# Side-chain replacements in a nanobody designed against FlaG

The target was the flagellar protein FlaG from Betaproteobacteria.

Target sequence: MLQASSEAVANPTPERILQAVHEIRRAVEPIANNLNFSIDQESGKTVIRVVDSKTREFIRQIPSEELLSISHALSRLAGLLVQAKA

Starting nanobody, numbered sequentially: QVQLQESGGGLVQTGGSLRLSCKASGRTFSKYYMAWSRQAPGKQREFVASIFSSGKITYYSGSVKGRFTVSRDNAKETVYLQMNDLKPEDSAVYYCAAGGEDQVTSRPEDFDYWGRGTQVTVSS

Co-folded model of the target and the binder:
Amino acid sequence: MLQASSEAVANPTPERILQAVHEIRRAVEPIANNLNFSIDQESGKTVIRVVDSKTREFIRQIPSEELLSISHALSRLAGLLVQAKA
Amino acid sequence: QVQLQESGGGLVQTGGSLRLSCKASGRTFSKYYMAWSRQAPGKQREFVASIFSSGKITYYSGSVKGRFTVSRDNAKETVYLQMNDLKPEDSAVYYCAAGGEDQVTSRPEDFDYWGRGTQVTVSS
């Protein structure tokens, strides 16, 4: 069985980006619960802006490709810790 | 099980601002992914902005980036759309929508619940 999701990585859907941001926020919530994420279009590309919700200070802007890589790494780590079987 | 009612629409001049509200009724507002869409005459309904149940993740279409802000107040069971620097192209009926967060979407046709809409008209 081939990984159909690998074909979408080059041009990810908004839904996949939204889910990745959601997973990242949940994963970092225990250590950084003051983060807000805005998923924006910039020059035809999707970027994620991270802002501190208390100070309203801009923290960073993350390209969608990097965000998806982070989400993938978190999922792999979670799988190693839980050892879920189909 | 969720009923949505939009308000705050009206007539505004180019460059002006409006704030739309969407009041939800139902026990589970705090669990829903909320979105705004709009539909101009003769066009298909277009995604505008969305916000996760926590209020901490927002998403905007390219056409409204930097001009519109979506927010929510879960205690008041209300989602808002602050629209600044309005243009005639923003004239439409604006709809509030709700869906589950286990499979989020930006496609208007995929949301579970819809409001009746509020008209926004931006004059030149």
């Amino acid at each position: 069985m081939l990984q159909a999701s690998s074909e979408a990585v080059a041009n990810p859907t908004p839904e996949r980006i939204l889910q990745a941001v959601h997973e990242i926020r949940r994963a970092v919530e225990p250590i950084a619960n003051n983060l807000n994420f805005s998923i924006d279009q910039e020059s035809g590309k999707t970027v994620i802006r991270v802002v501190d919700s208390k100070t309203r200070e801009f923290i960073r802007q993350i390209p969608s490709e990097e965000l998806l890589s982070i989400s993938h790494a978190l999922s792999r780590l979670a799988g190693l810790l839980v050892q879920a079987k189909a | 099980q969720v009923q949505l009612q939009e308000s705050g629409g009206g007539l505004v001049q180019t460059g002006g601002s409006l704030r739309l509200s969407c009041k939800a009724s139902g026990r589970t507002f705090s669990k829903y992914y909320m979105a705004w869409s709009r539909q101009a005459p003769g066009k298909q309904r277009e995604f505008v902005a969305s916000i996760f149940s926590s209020g901490k993740i927002t998403y905007y279409s390219g056409s409204v980036k930097g001009r519109f802000t979506v927010s929510r107040d879960n205690a008041k069971e209300t989602v808002y759309l602050q629209m600044n620097d309005l243009k005639p192209e923003d004239s439409a009926v604006y709809y509030c929508a709700a869906g589950g967060e286990d499979q989020v979407t930006s496609r208007p046709e995929d949301f579970d619940y819809w409001g009746r809409g509020t008209q926004v008209t931006v004059s030149s």

All structures and binding effects are predictions, not measurements, and may be mistaken.

## 1. K56Q/Y59F/S106N

In the starting binder, the initial reference, Lys56 of CDR2 lay against target Arg25 and Asn36 and hydrogen-bonded to the Asn33 backbone. Binder Tyr59 contacted target Pro14, Leu18 and Ile39, and Ser106 of CDR3 hydrogen-bonded to Glu15. The design ranked worse. It could not be placed reliably on FlaG, and no single replacement could be blamed.

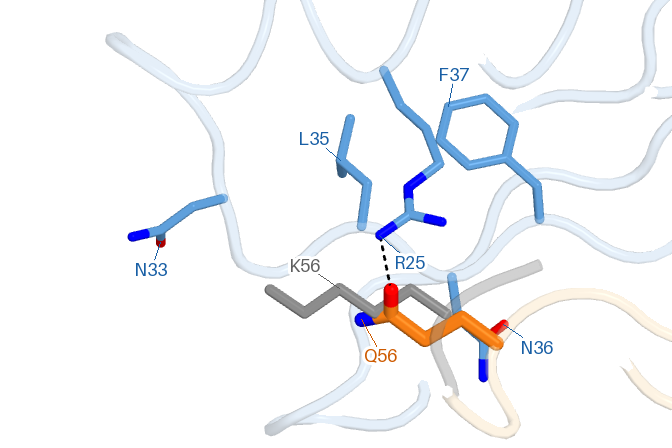
K56Q near target Arg25, Asn33 and Asn36, with the old side chain gray, the new one orange and target residues blue. Only one of the repeated predictions is pictured each time, with dashes for its possible hydrogen bonds; only those that persist from model to model count as bonds in the text.

## 2. E101V

Glu101 of CDR3 only grazed target Gln19 and His22. Valine was predicted to be deleterious and left the binding mode uncertain, an effect those faint contacts did not explain.

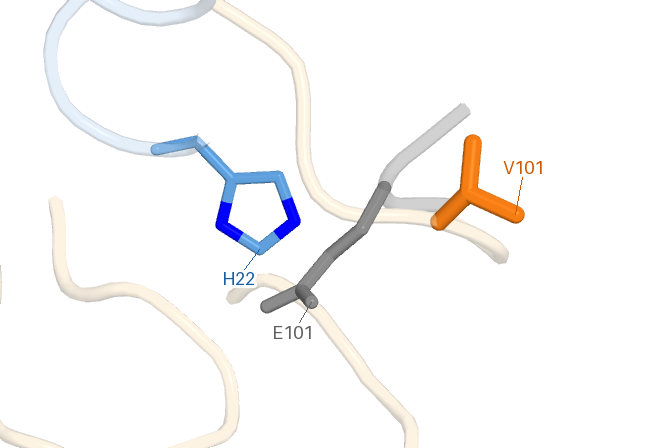
E101V overlaid on the reference pose, beside target His22.

## 3. Y33E

Tyr33 of CDR1 made marginal contact with target Leu18. This design ranked worse, with no dependable model of the complex. A charge may be poorly suited to the neighborhood of that leucine.

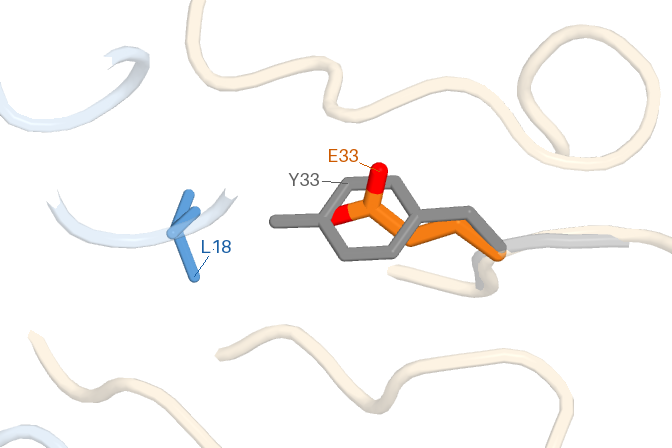
Y33E overlaid on the reference pose, beside target Leu18.

## 4. K56H

Binder Lys56 held its positive charge close to that of target Arg25. Histidine was predicted to be beneficial, and this design became the reference. His56 hydrogen-bonded to target Arg25 and Asn36 and kept the backbone pairing with Phe37. The mostly uncharged ring probably relieved repulsion while supplying suitable polar groups.

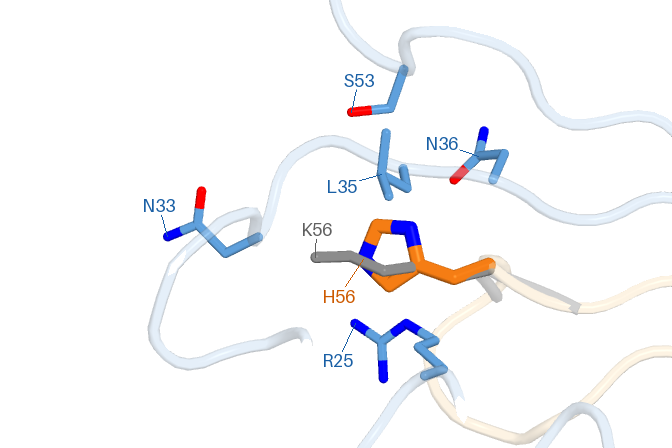
K56H with target Arg25, Leu35 and Asn36.

## 5. F52D/T58E/T105F

In CDR2, Phe52 rested on target Leu18 and His22, while Thr58 bonded to the backbone of the target strand at Phe37 and Ile39. Thr105 of CDR3 now only brushed Glu15. The design ranked far better, and all three replacements were carried forward.

Glu58 kept the strand pairing and added a salt bridge to target Arg56 and a hydrogen bond to Asn36. Asp52 and Phe105 made only light contact with target His22 and Leu18, respectively. Binder Gly55, His56 and Tyr59 gained hydrogen bonds to target Asn36, Leu35 and Gln41, respectively, although Tyr59 left Pro14. The salt bridge was a plausible contributor, but the three effects could not be separated.

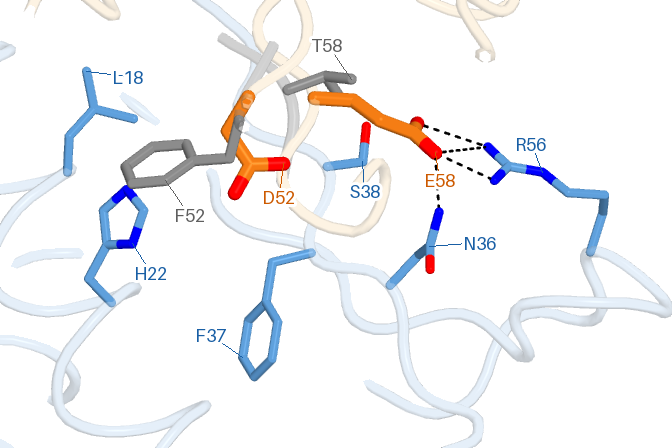
T58E and F52D with target Leu18, His22, Asn36 and Arg56.

## 6. S106Y

By this stage, binder Ser106 had no consistent contact with FlaG. Tyrosine was predicted to be helpful and was retained in the new reference. It lay against target Pro14 and Glu15 and hydrogen-bonded to the latter, and binder Tyr59 regained Pro14. The larger side chain apparently reached a helix surface that serine no longer engaged.

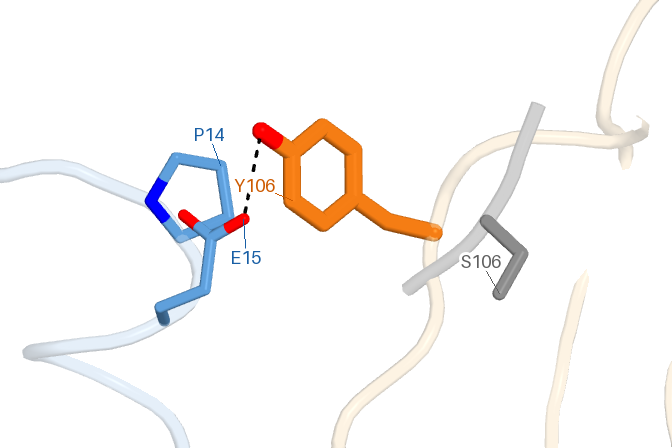
S106Y with target Pro14 and Glu15.

## 7. D52G/E58D/Y106W

Binder Asp52 now rested on target His22, Glu58 engaged Asn36 and Arg56, and Tyr106 covered Pro14 and Glu15. Together, the replacements were predicted to be strongly deleterious, and no reliable complex emerged. The missing side chain at 52, the shorter acid at 58 or the loss of the hydroxyl at 106 could each have contributed.

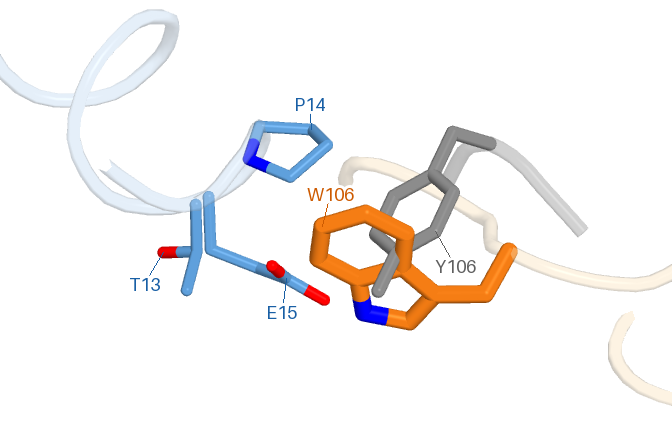
Y106W overlaid on the reference pose, near target Thr13, Pro14 and Glu15.

## 8. Y59I

Binder Tyr59 spanned target Pro14, Leu18, Ile39 and Gln41, hydrogen-bonding to Gln41. Isoleucine was expected to hurt binding. It lost Pro14 and the hydrogen bond but kept the other contacts, and a new salt bridge from binder Lys65 to target Glu42 did not compensate. Hydrophobicity alone seemed insufficient without tyrosine's reach and hydroxyl.

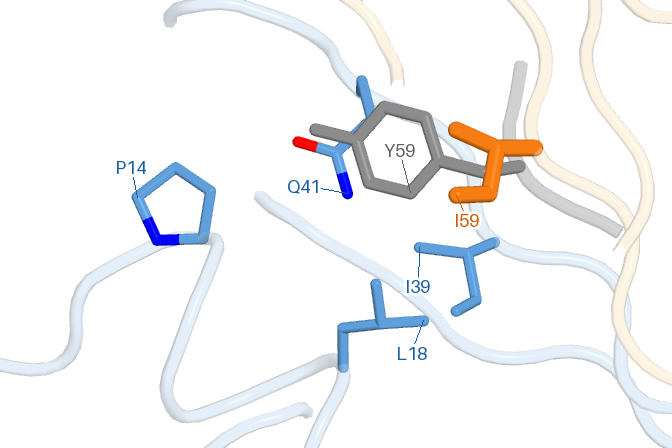
Y59I with target Pro14, Leu18, Ile39 and Gln41.

## 9. I57T

Ile57 of CDR2 sat against Val21, His22 and Arg25 on the target helix. With threonine, the design ranked far worse and had no well-defined position on FlaG. The smaller, more polar side chain probably could not provide the nonpolar packing needed there.

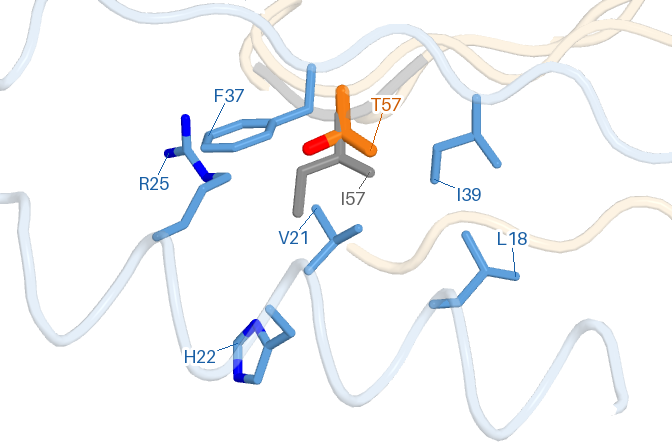
I57T with target Val21, His22, Arg25 and Phe37.

## 10. Y59N

Binder Tyr59 linked target Pro14 and Leu18 in the helix with Ile39 and Gln41 in the strand. Asparagine was predicted to be harmful. It touched only Ile39, and binder Tyr60 and Gly62 lost their backbone bonds to target Gln41. Binder Tyr33 and Lys65 picked up contacts with Leu18 and Gln41, respectively, but the results suggested that the ring also steadied the adjoining strand pairing.

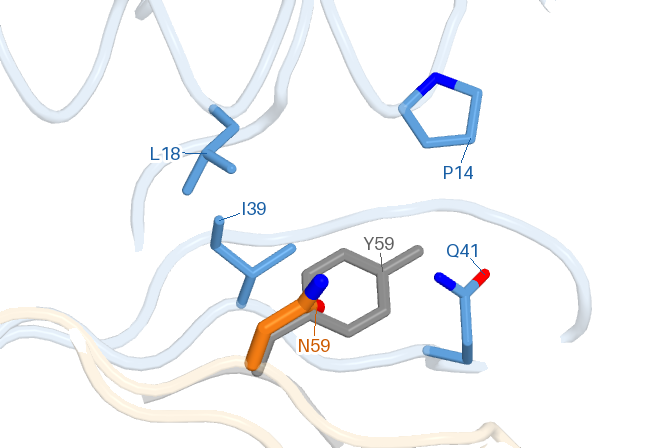
Y59N with target Pro14, Leu18, Ile39 and Gln41.

## 11. H56I

In the reference, binder His56 lay against target Arg25 and hydrogen-bonded to Asn36, Ser53 and the Leu35 backbone. The isoleucine design ranked worse. Ile56 contacted Arg25 and Phe37 but could not form those side-chain hydrogen bonds, the likely cause of the decline. Binder Tyr59 and Tyr60 also lost contacts around target Asp40 and Gln41.

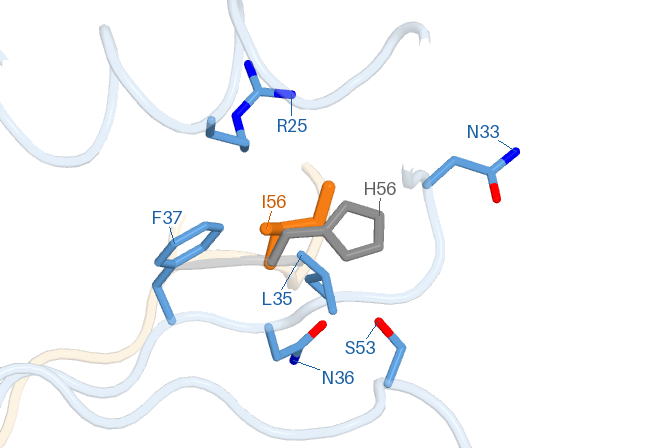
H56I with target Arg25, Leu35, Asn36, Phe37 and Ser53.

## 12. Y59R

Arginine replaced binder Tyr59, whose ring covered target Pro14, Leu18, Ile39 and Gln41. The predicted effect was deleterious. Like asparagine, arginine kept only Ile39, the neighboring backbone bonds to target Gln41 disappeared, and binder Tyr33 gained contact with Leu18. A long, charged side chain appeared to be a poor substitute on this largely nonpolar patch.

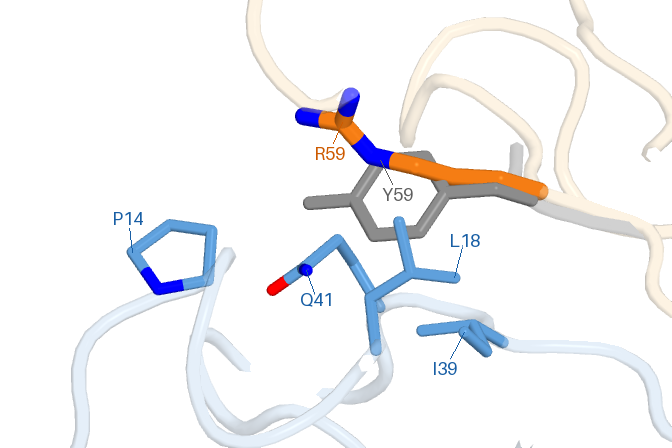
Y59R with target Pro14, Leu18, Ile39 and Gln41.

## 13. E58L

The carboxylate of binder Glu58 engaged target Arg56 and Asn36. Leucine was expected to hurt binding severely, and no trustworthy complex was obtained. It could make neither polar interaction, which supported an important role for glutamate in this reference.

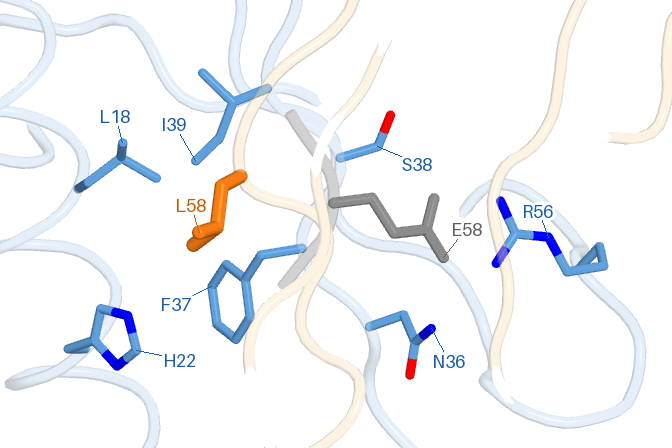
E58L overlaid on the reference pose, near target Asn36, Phe37 and Arg56.

## 14. D52S

Binder Asp52 leaned on target His22. The design carrying serine ranked worse. Ser52 scarcely reached the histidine, so reduced contact or the loss of negative charge may have been responsible.

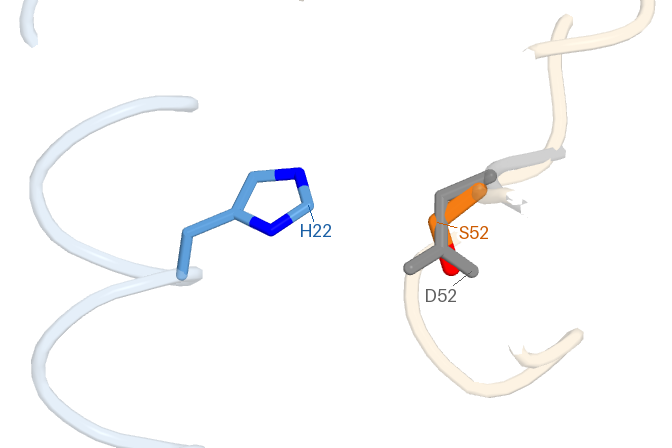
D52S beside target His22.

## 15. V104P

Val104 of CDR3 contacted target Leu18. Proline was predicted to be neutral, and the reference was kept. Pro104 made no lasting target contact, and binder Gly62 lost its backbone bond to target Gln41, suggesting that neither interaction was essential.

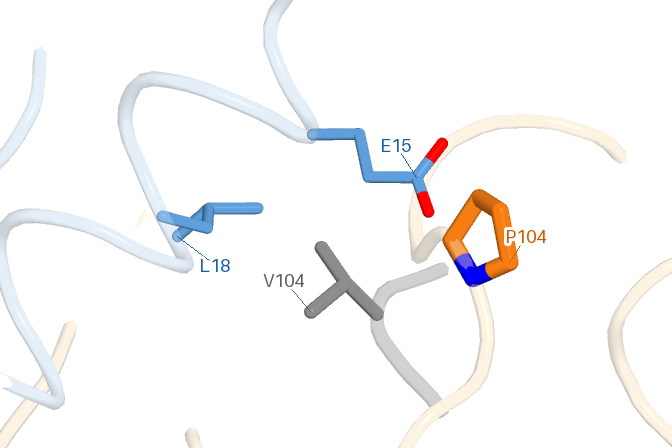
V104P near target Glu15 and Leu18.

## 16. D52Q/S54H/E58Q

Binder Asp52 contacted target His22, Ser54 skimmed Arg25, and Glu58 paired with Arg56 and Asn36. This combination ranked far worse and yielded no credible binding mode. Loss of the salt bridge would be consistent with E58L, but neutralizing position 52 or enlarging position 54 might also have mattered.

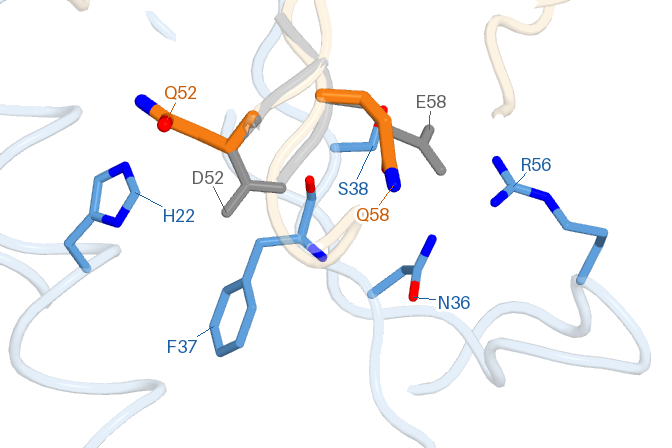
E58Q and D52Q overlaid on the reference pose, near target His22, Asn36 and Arg56.

## 17. H56K

This replacement restored the original lysine in place of binder His56, which hydrogen-bonded to target Leu35, Asn36 and Ser53. It was predicted to be harmful. Lys56 again lay against Arg25 and Asn36 and reached the Asn33 backbone, but histidine's side-chain bonds were gone, and binder Tyr60 left target Asp40. As in design 4, histidine seemed the better match for this polar site beside an arginine.

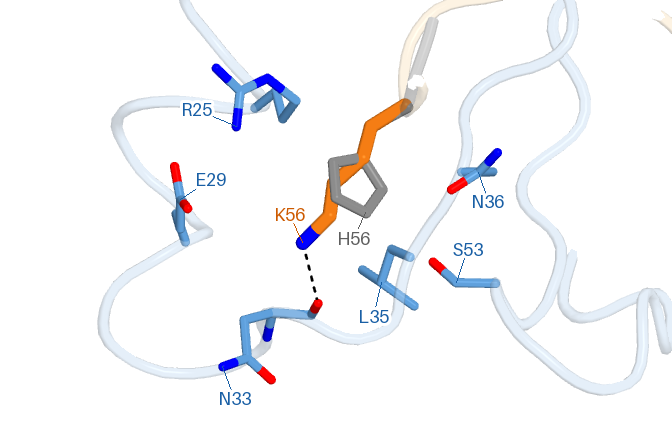
H56K with target Arg25, Asn33, Leu35, Asn36 and Ser53.

## What the predictions favor on FlaG

Design 6, carrying F52D/K56H/T58E/T105F/S106Y, was the best overall. It ranked far better than the starting nanobody, and its interface was modelled with confidence.

Final sequence: QVQLQESGGGLVQTGGSLRLSCKASGRTFSKYYMAWSRQAPGKQREFVASIDSSGHIEYYSGSVKGRFTVSRDNAKETVYLQMNDLKPEDSAVYYCAAGGEDQVFYRPEDFDYWGRGTQVTVSS

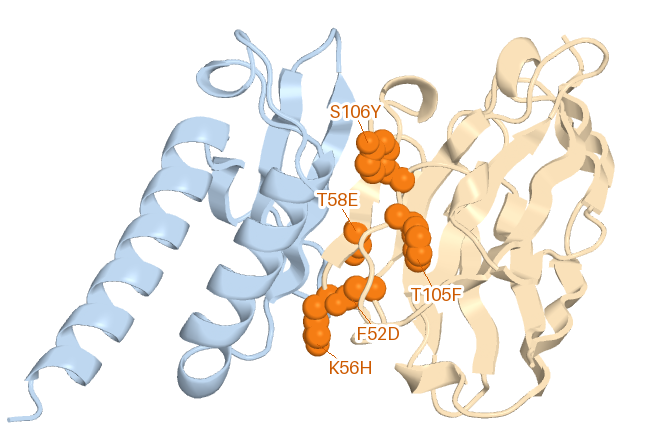
The final complex, with FlaG pale blue, the binder pale orange and side chains that differ from the start as orange spheres.

The predictions favored a binder whose CDR2 and adjoining framework paired backbone to backbone with target Phe37, Ile39 and Gln41, while side chains covered the neighboring helix. Binder positions 56 to 59 carried the interface, alternating between polar and packing roles. Position 56 favored histidine, able to hydrogen-bond without a full positive charge beside target Arg25. Position 57 needed nonpolar bulk against Val21, His22 and Arg25. Position 58 favored glutamate reaching target Arg56 and Asn36, and position 59 a tyrosine bridging helix and strand.

Around this core, aspartate at binder position 52 was preferred to serine next to target His22, and tyrosine at 106 suited Pro14 and Glu15. Position 104 tolerated proline, and the contribution of Phe105 was never isolated.

The predictions argued against lysine or isoleucine at 56, threonine at 57, leucine at 58, and isoleucine, asparagine or arginine at 59. Y33E and E101V, tested only in the starting binder, were also disfavored, so a faint contact did not mean that a position was free to vary.